A nanobody against a Pasteurellaceae redoxin family protein

The target, a redoxin family protein from Pasteurellaceae (possibly one domain of it): MMKKIISLLIMMLSLNSYAQENSHLGHIPLKDLNQNQITLDKYQGKKIYIKAWASWCSICLAGLAEIEEISQKANNDIEIITIVSPGHKGEKTTNQFIEWYKGIESDYPNITVLLDEQGDFIKL

The starting nanobody, numbered sequentially along the chain: DVQLQASGGGSVQAGGSLRLSCVASQNLSRFYILGWYRQVPGSQRERVALIYSGGIIYAGSVEGRFTISRDNAKNSIYLQMNNLKPEDSAVYYCRAVGIRIYWGQGTQVTVSS

Co-folded model of the target and the binder:
Amino acid sequence: MMKKIISLLIMMLSLNSYAQENSHLGHIPLKDLNQNQITLDKYQGKKIYIKAWASWCSICLAGLAEIEEISQKANNDIEIITIVSPGHKGEKTTNQFIEWYKGIESDYPNITVLLDEQGDFIKL
Amino acid sequence: DVQLQASGGGSVQAGGSLRLSCVASQNLSRFYILGWYRQVPGSQRERVALIYSGGIIYAGSVEGRFTISRDNAKNSIYLQMNNLKPEDSAVYYCRAVGIRIYWGQGTQVTVSS
Repeated sequence: MMKKIISLLIMMLSLNSYAQENSHLGHIPLKDLNQNQITLDKYQGKKIYIKAWASWCSICLAGLAEIEEISQKANNDIEIITIVSPGHKGEKTTNQFIEWYKGIESDYPNITVLLDEQGDFIKL
Repeated sequence: DVQLQASGGGSVQAGGSLRLSCVASQNLSRFYILGWYRQVPGSQRERVALIYSGGIIYAGSVEGRFTISRDNAKNSIYLQMNNLKPEDSAVYYCRAVGIRIYWGQGTQVTVSS
């Protein structure tokens, strides 16, 4: 009897933690490439694909090229969001990343790049 | 501190071939992406072919006709261009992406019908 009650409580706590994590995701402070403040709540009601990457990650850059190729063939109901974390895990500073990315930006016209400058996204 | 020297352009009749070369002043292992771009006057540069750690990607318009390759011992990348068409006429640029982004000088390719 007590083991069944504990299992139900654990499952209910897990559901609450999951819901809190999803709610927290929408409030993470991000910036666009023009350094305007943004959160993922902007994309509420859309199907979104989210991928974290870094400028030093050659496999990630190959993945961006694949995603861009697929998105050129896809319908318009999926928003492709990629996130880098300037100043974290070896990534360039915000301004250095933006300058660097502008040099390859034309390769990825259908990819949105958002900046996790505070590092809150990469901690998830 | 990295220099890229592109060469091998020229004039050729449609159906012909050219081989472009790009020599880097540093080991190619320093770079995450190596590739070729082209630009027609009045347009933006467009991707032609890239070498990533995960493989090779071609623009659809050149796939099956162009081959990108590298020779690490010579610090060089190449673009073999076969079955050239007038729409392939452009200035071709090599690019290396690492901590910084480096561009070579252009080499002109002209394909006459």

All structures and outcomes described here are computational predictions, and none was measured in an experiment.

Step 1. The first substitution was G98->A in the binder's CDR3, where the glycine formed a backbone hydrogen bond with the target's W100. The calculation disfavored it, and the starting design remained the incumbent, the best design so far. The variant could not be placed reliably on the target, so its contacts were unknown. Glycine can adopt backbone angles and fit into spaces that other residues cannot, and even an added methyl group may have disturbed the shape this loop needed.

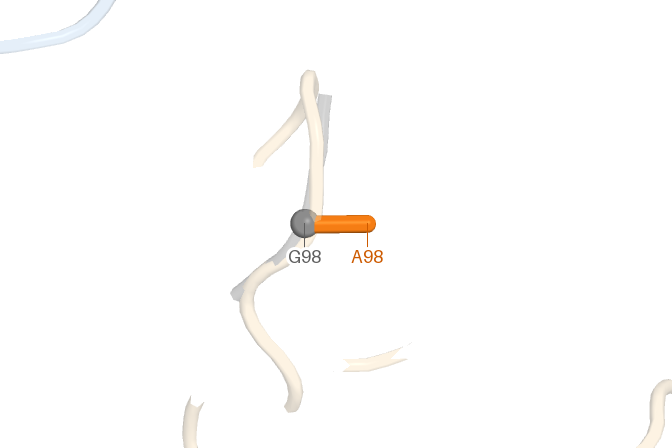
The binder's G98->A, with no target residue near enough to draw; close-ups show the old side chain in gray, the new one in orange and target residues in blue. These views use one predicted model apiece and draw its polar contacts as dashes; some don't hold up in repeat predictions, and the text doesn't count them.

Step 2. Two substitutions were made together, Y32->I in CDR1 and S53->P in CDR2. The tyrosine lay against the target's W56, S58 and L61, and the serine was hydrogen-bonded to that same S58. The pair was predicted to bind much more weakly and was dropped. No dependable model of the complex emerged. Isoleucine lacks the broad face of an aromatic ring, while proline has no hydroxyl and restricts the backbone. Either change could have upset the contacts around the target's S58, and this step could not separate them.

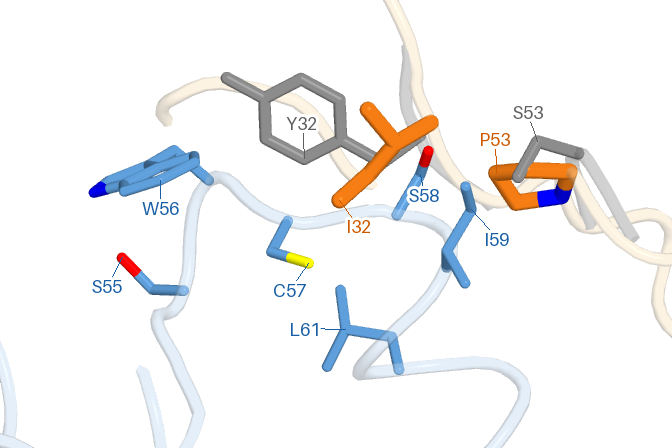
The binder's Y32->I and S53->P, with the target's S55, W56, C57, S58, I59 and L61.

Step 3. Y52->E replaced a CDR2 tyrosine that rested on the target's L61, A62 and A65. This was strongly disfavored by the calculation, and the tyrosine stayed. The variant's position on the target was again uncertain. Leucine and alanine side chains offer nothing to compensate a charge, so glutamate probably gave up the ring's nonpolar contact while bringing a carboxylate that would be costly to strip of water.

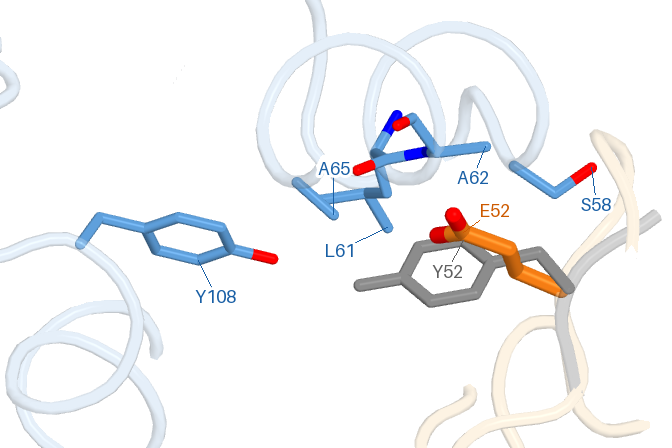
The binder's Y52->E, with the target's S58, L61, A62, A65 and Y108.

Step 4. In CDR3, I99->D changed a residue whose contact with the target was a backbone hydrogen bond to K92. The variant was predicted to bind much more tightly and became the incumbent. Aspartate kept the backbone bond, and no additional contact appeared in this model. The likely advantage was electrostatic, since a negative side chain now sat near the target's positive lysine, where the hydrophobic isoleucine had found no partner. A residue that touches the target only through its backbone can still have a side chain worth changing.

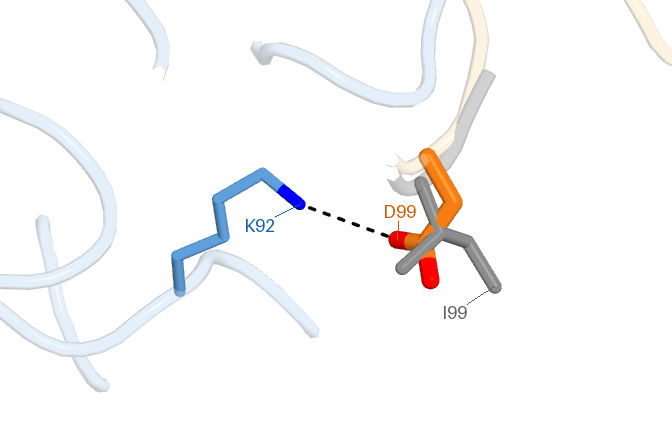
The binder's I99->D, with the target's K92.

Step 5. Next came R30->S in CDR1, at an arginine that had no consistent contact with the target. The calculation favored the serine, and it was carried forward along with D99. S30 did not engage the target either, but its neighbors gained contacts. The binder's Y32 now lay against the target's S55 and made a backbone hydrogen bond to S58, and the binder's I33 reached the target's A62. The effect therefore seemed indirect, with the smaller residue perhaps letting CDR1 settle more closely against the surface.

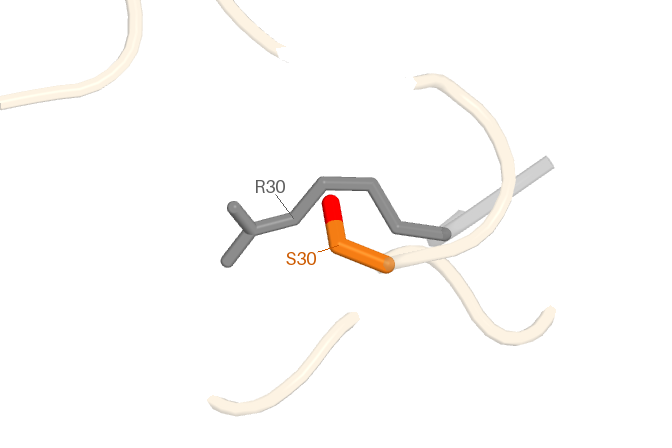
The binder's R30->S, with no target residue near enough to draw.

Step 6. Y52->T returned to the CDR2 tyrosine, which in the current incumbent covered the target's S58, I59 and A62. Predicted binding was far weaker, so the incumbent stood. Threonine touched only A62, and the three contacts that the binder's Y32 and I33 had gained in step 5 disappeared. A short side chain apparently could not span the patch that the ring had covered, and the loss seemed to loosen the neighboring loop as well.

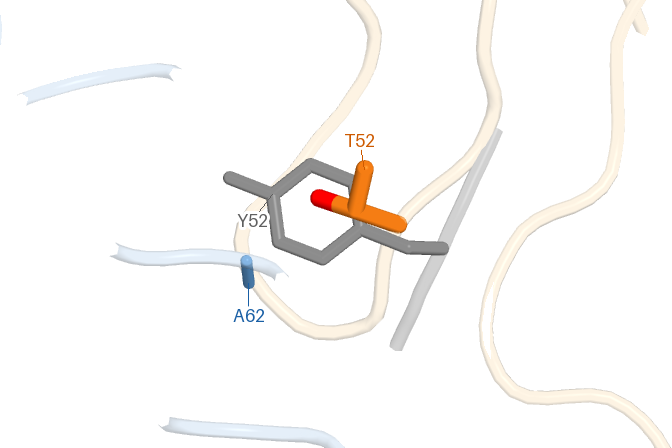
The binder's Y52->T, with the target's A62.

Step 7. Y52->F removed only the hydroxyl from the ring lying over the target's S58, I59 and A62. The calculation found little to choose between the two, and tyrosine was retained. Phenylalanine contacted the same three residues. Taken with the glutamate and threonine variants, this suggested that the position depended on a large aromatic surface and that the hydroxyl added little.

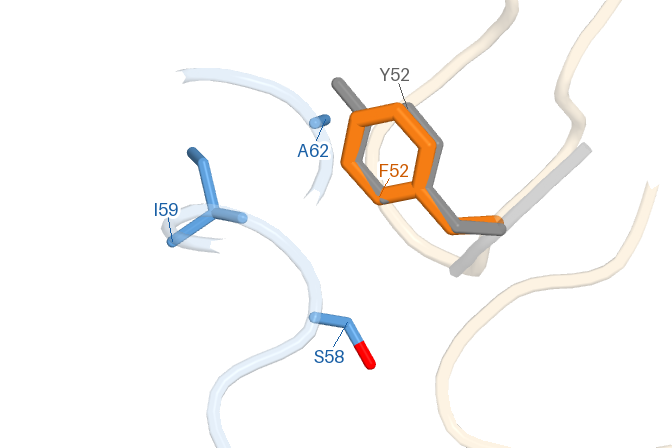
The binder's Y52->F, with the target's S58, I59 and A62.

Step 8. D99->S altered the CDR3 aspartate, which in the incumbent formed both a backbone hydrogen bond and a salt bridge with the target's K92. Serine was heavily disfavored by the calculation, and D99 was kept. The backbone bond survived, but the salt bridge did not. Elsewhere, the binder's Y32 lost its backbone bond to the target's S58, I33 lost touch with the target's A62, and the framework residue Y37 no longer rested against the target's D107. Isoleucine and serine had both made the backbone bond, yet both fared much worse than aspartate, which pointed to the negative charge as the useful feature.

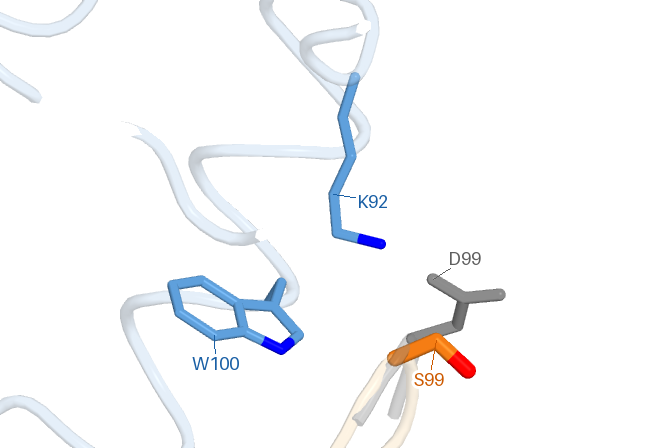
The binder's D99->S, with the target's K92 and W100.

Step 9. The substitution R95->M was made at the base of CDR3, where the arginine formed a salt bridge with the target's D107. The variant was predicted to bind far more weakly and was set aside. The calculation gave no trustworthy arrangement of the two proteins. Methionine is long and flexible like arginine but carries no charge, so it presumably left the target's aspartate without a counterion at the interface.

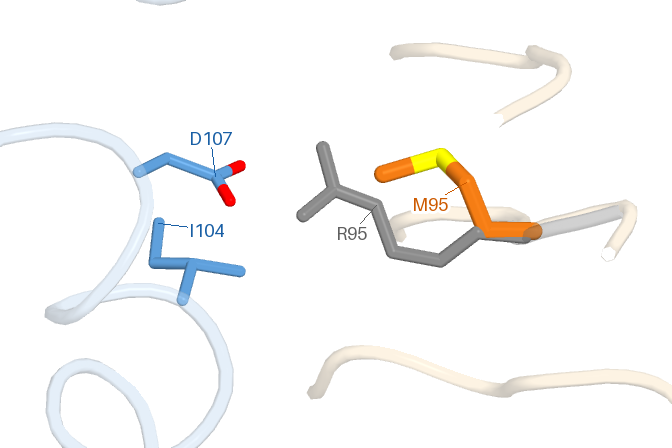
The binder's R95->M, with the target's I104 and D107.

Step 10. I33->M in CDR1 was combined with V97->I in CDR3. The isoleucine had been in contact with the target's L61 and A62, and the valine with the target's W100. Predicted binding was essentially unchanged, and neither substitution was adopted. M33 touched the same two residues as before, while I97 kept W100 and also reached the target's I104. Both sites appeared to tolerate another nonpolar side chain, although opposing effects could have canceled. An extra contact did not in itself make a better design.

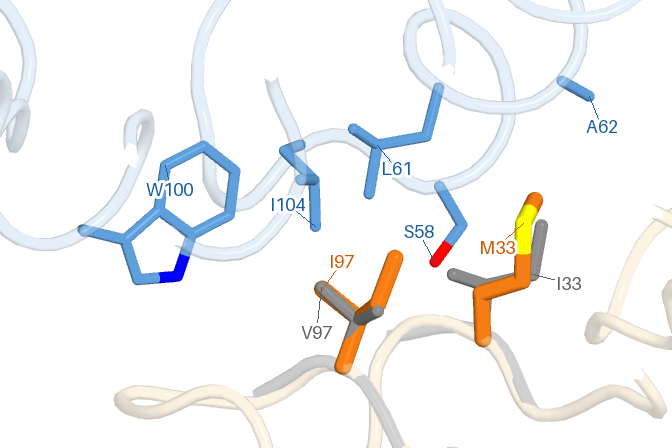
The binder's I33->M and V97->I, with the target's S58, L61, A62, W100 and I104.

Step 11. Another pair joined L50->N in CDR2 with R95->T in CDR3. The leucine only grazed the target's A65, while the arginine supplied the salt bridge to the target's D107. The calculation strongly disfavored the combination, leaving the incumbent in place. No reliable binding geometry was found. Loss of the positive charge was a plausible cause, given the result with methionine in step 9. However, the asparagine was never tested alone, so its share of the effect remained unknown.

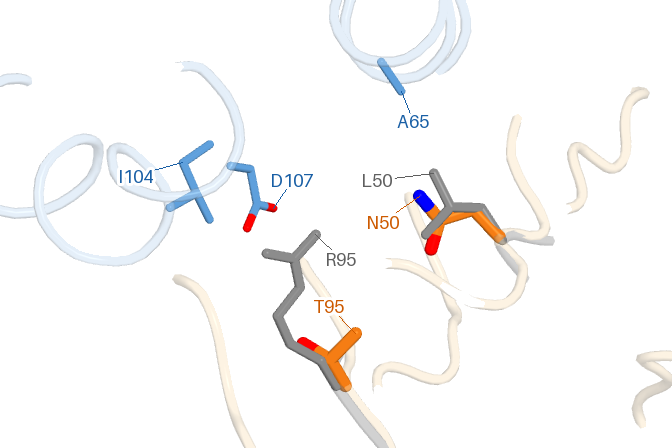
The binder's L50->N and R95->T, with the target's A65, I104 and D107.

Step 12. Y52->W and S53->N changed adjacent residues of CDR2. The tyrosine lay across the target's S58, I59 and A62, and the serine by this stage made only marginal contact with S58. Together they were predicted to bind more tightly, and the new incumbent carried both in addition to S30 and D99. Tryptophan covered the same three residues, and asparagine had no persistent contact. The binder's Y37 also stopped resting against the target's D107, though it kept a hydrogen bond to it. A larger ring covering the patch more fully would fit the earlier results at position 52, but the asparagine might have helped by shaping the loop, and neither could be credited alone.

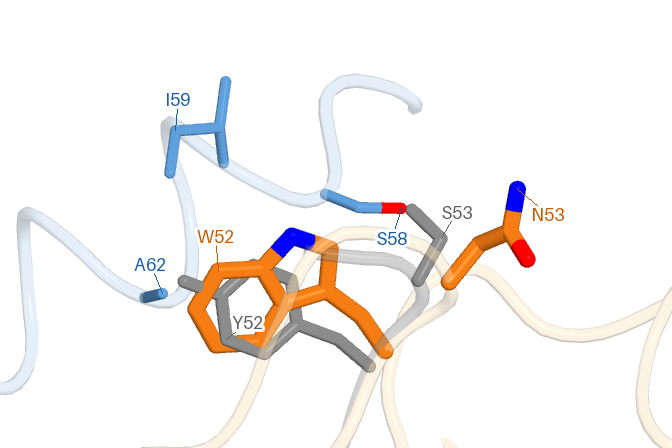
The binder's Y52->W and S53->N, with the target's S58, I59 and A62.

Step 13. Y32->I was now tried by itself. In the incumbent, this CDR1 tyrosine leaned on the target's S55 and W56 and formed a backbone hydrogen bond with S58. The isoleucine was disfavored by the calculation and was not kept. It preserved the backbone bond and touched W56, S58 and L61, but it missed S55, and the binder's D99 lost its backbone bond to the target's K92. The flat ring probably fitted the surface at S55 and W56 better than a branched chain did. The setback was milder than in step 2, hinting that the proline had done harm there, although the surrounding design had also changed.

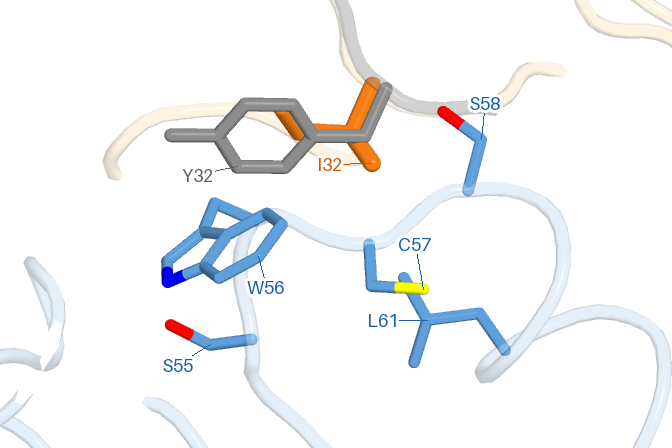
The binder's Y32->I, with the target's S55, W56, C57, S58 and L61.

Step 14. I33->Q placed an amide side chain where the CDR1 isoleucine met the target's L61 and A62. Much weaker binding was predicted, and isoleucine stayed. Glutamine made only faint contact with those two residues. The binder's Y37 came to rest against the target's D107 again, but three other contacts of the incumbent were lost: a salt bridge from framework R47 to the target's E69, a backbone hydrogen bond from framework G60 to the same glutamate, and the contact of I57 in CDR2 with the target's E66. Methionine, of similar size, had been tolerated as part of step 10, so polarity was the likely problem. A poor fit here seemed to shift the binder along a wider stretch of the target's helix.

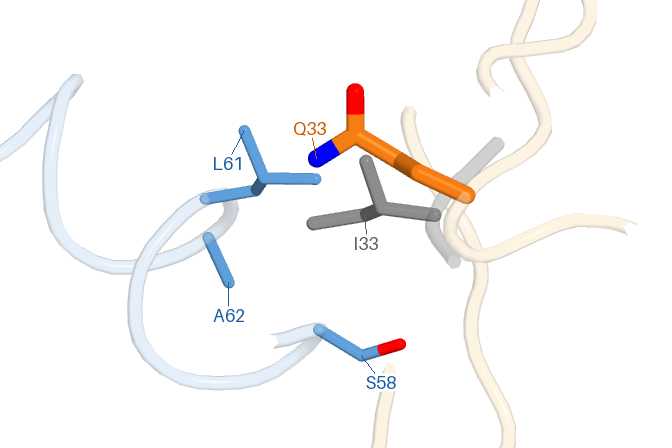
The binder's I33->Q, with the target's S58, L61 and A62.

Step 15. R95->K exchanged one positive residue for another at the CDR3 salt bridge to the target's D107. The calculation disfavored lysine, so arginine was retained. K95 still formed the salt bridge, but the hydrogen bond from the binder's Y37 to D107 was lost. The penalty was smaller than for the uncharged replacements tried on an earlier incumbent, suggesting that charge met much of the need. Arginine's flat guanidinium group can donate several hydrogen bonds to a carboxylate and probably provided the better geometry.

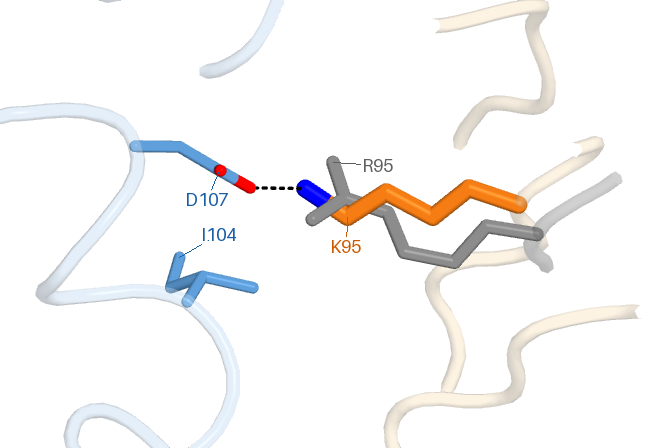
The binder's R95->K, with the target's I104 and D107.

Step 16. R100->S shortened a CDR3 arginine of the binder that just brushed the target's W100. The variant was neither favored nor disfavored to any clear degree, and the incumbent was unchanged. Serine made a similarly light contact, so this arginine, unlike R95, seemed to contribute little. The hydrogen bond between the binder's Y37 and the target's D107 was lost here too, without evident cost. That bond alone was therefore unlikely to explain the result with lysine in step 15.

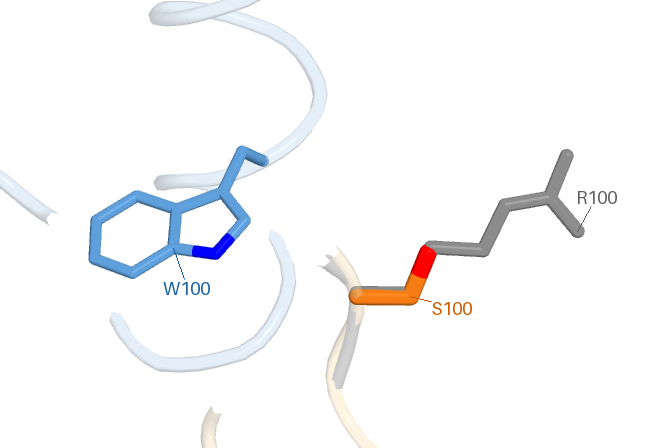
The binder's R100->S, with the target's W100.

Step 17. Y32->V put a small branched residue in place of the CDR1 ring that contacted the target's S55 and W56 and was bonded through its backbone to S58. The variant was predicted to bind more weakly, and tyrosine remained. Valine behaved as isoleucine had. It kept the backbone bond and touched W56, S58 and L61, while the contact with S55 and the backbone bond from the binder's D99 to the target's K92 were lost. The agreement between the two variants supported the inference that hydrophobicity was not enough here and that the tyrosine's shape or reach mattered.

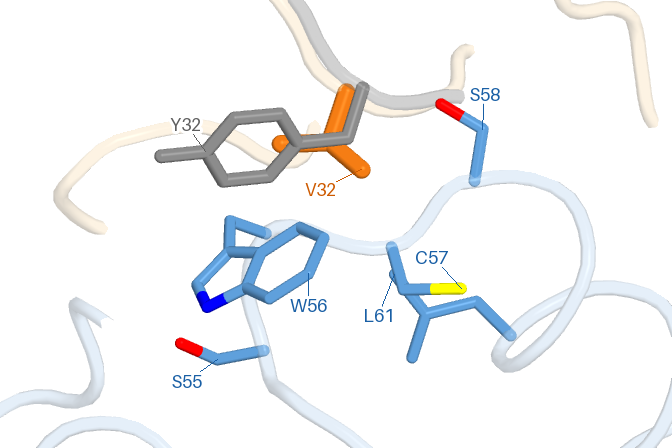
The binder's Y32->V, with the target's S55, W56, C57, S58 and L61.

The best design overall was the incumbent from step 12, which carried R30->S, Y52->W, S53->N and I99->D. Its interface was modelled with confidence, and it was predicted to bind much more tightly than the starting nanobody.

Its sequence: DVQLQASGGGSVQAGGSLRLSCVASQNLSSFYILGWYRQVPGSQRERVALIWNGGIIYAGSVEGRFTISRDNAKNSIYLQMNNLKPEDSAVYYCRAVGDRIYWGQGTQVTVSS

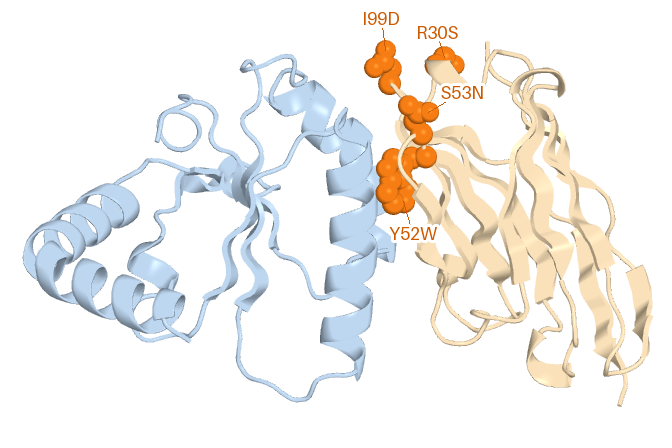
The whole final complex, with the target in pale blue, the binder in pale orange and the side chains that differ from the start as orange spheres.

For this target, the predictions favored a binder that combined nonpolar coverage with well-placed charges. The target's surface from S55 to A62 was best served by tyrosine at binder position 32, a hydrophobic residue at 33 and a large aromatic at 52, where tryptophan accompanied by N53 did best. Serine was preferred to arginine at nearby position 30, apparently for indirect reasons. In CDR3, the calculation favored arginine at 95 for the target's D107, aspartate at 99 for the target's K92, and glycine at 98, whose backbone bonded to the target's W100. The binder's V97 and I101 supplied nonpolar contact around that tryptophan, with I101 extending to the target's G103 and I104. The binder's R47, I57 and G60 met the target's helix between A62 and E69, and Y37 bonded to the target's D107, although these four positions were never varied.

The changes to avoid, according to the predictions, were a short or charged side chain at binder position 52, a polar one at 33, a branched aliphatic one at 32, and even the small added bulk of alanine at 98. Removing the charge at 95 or 99 was heavily disfavored, and at 95 lysine was only a partial substitute for arginine.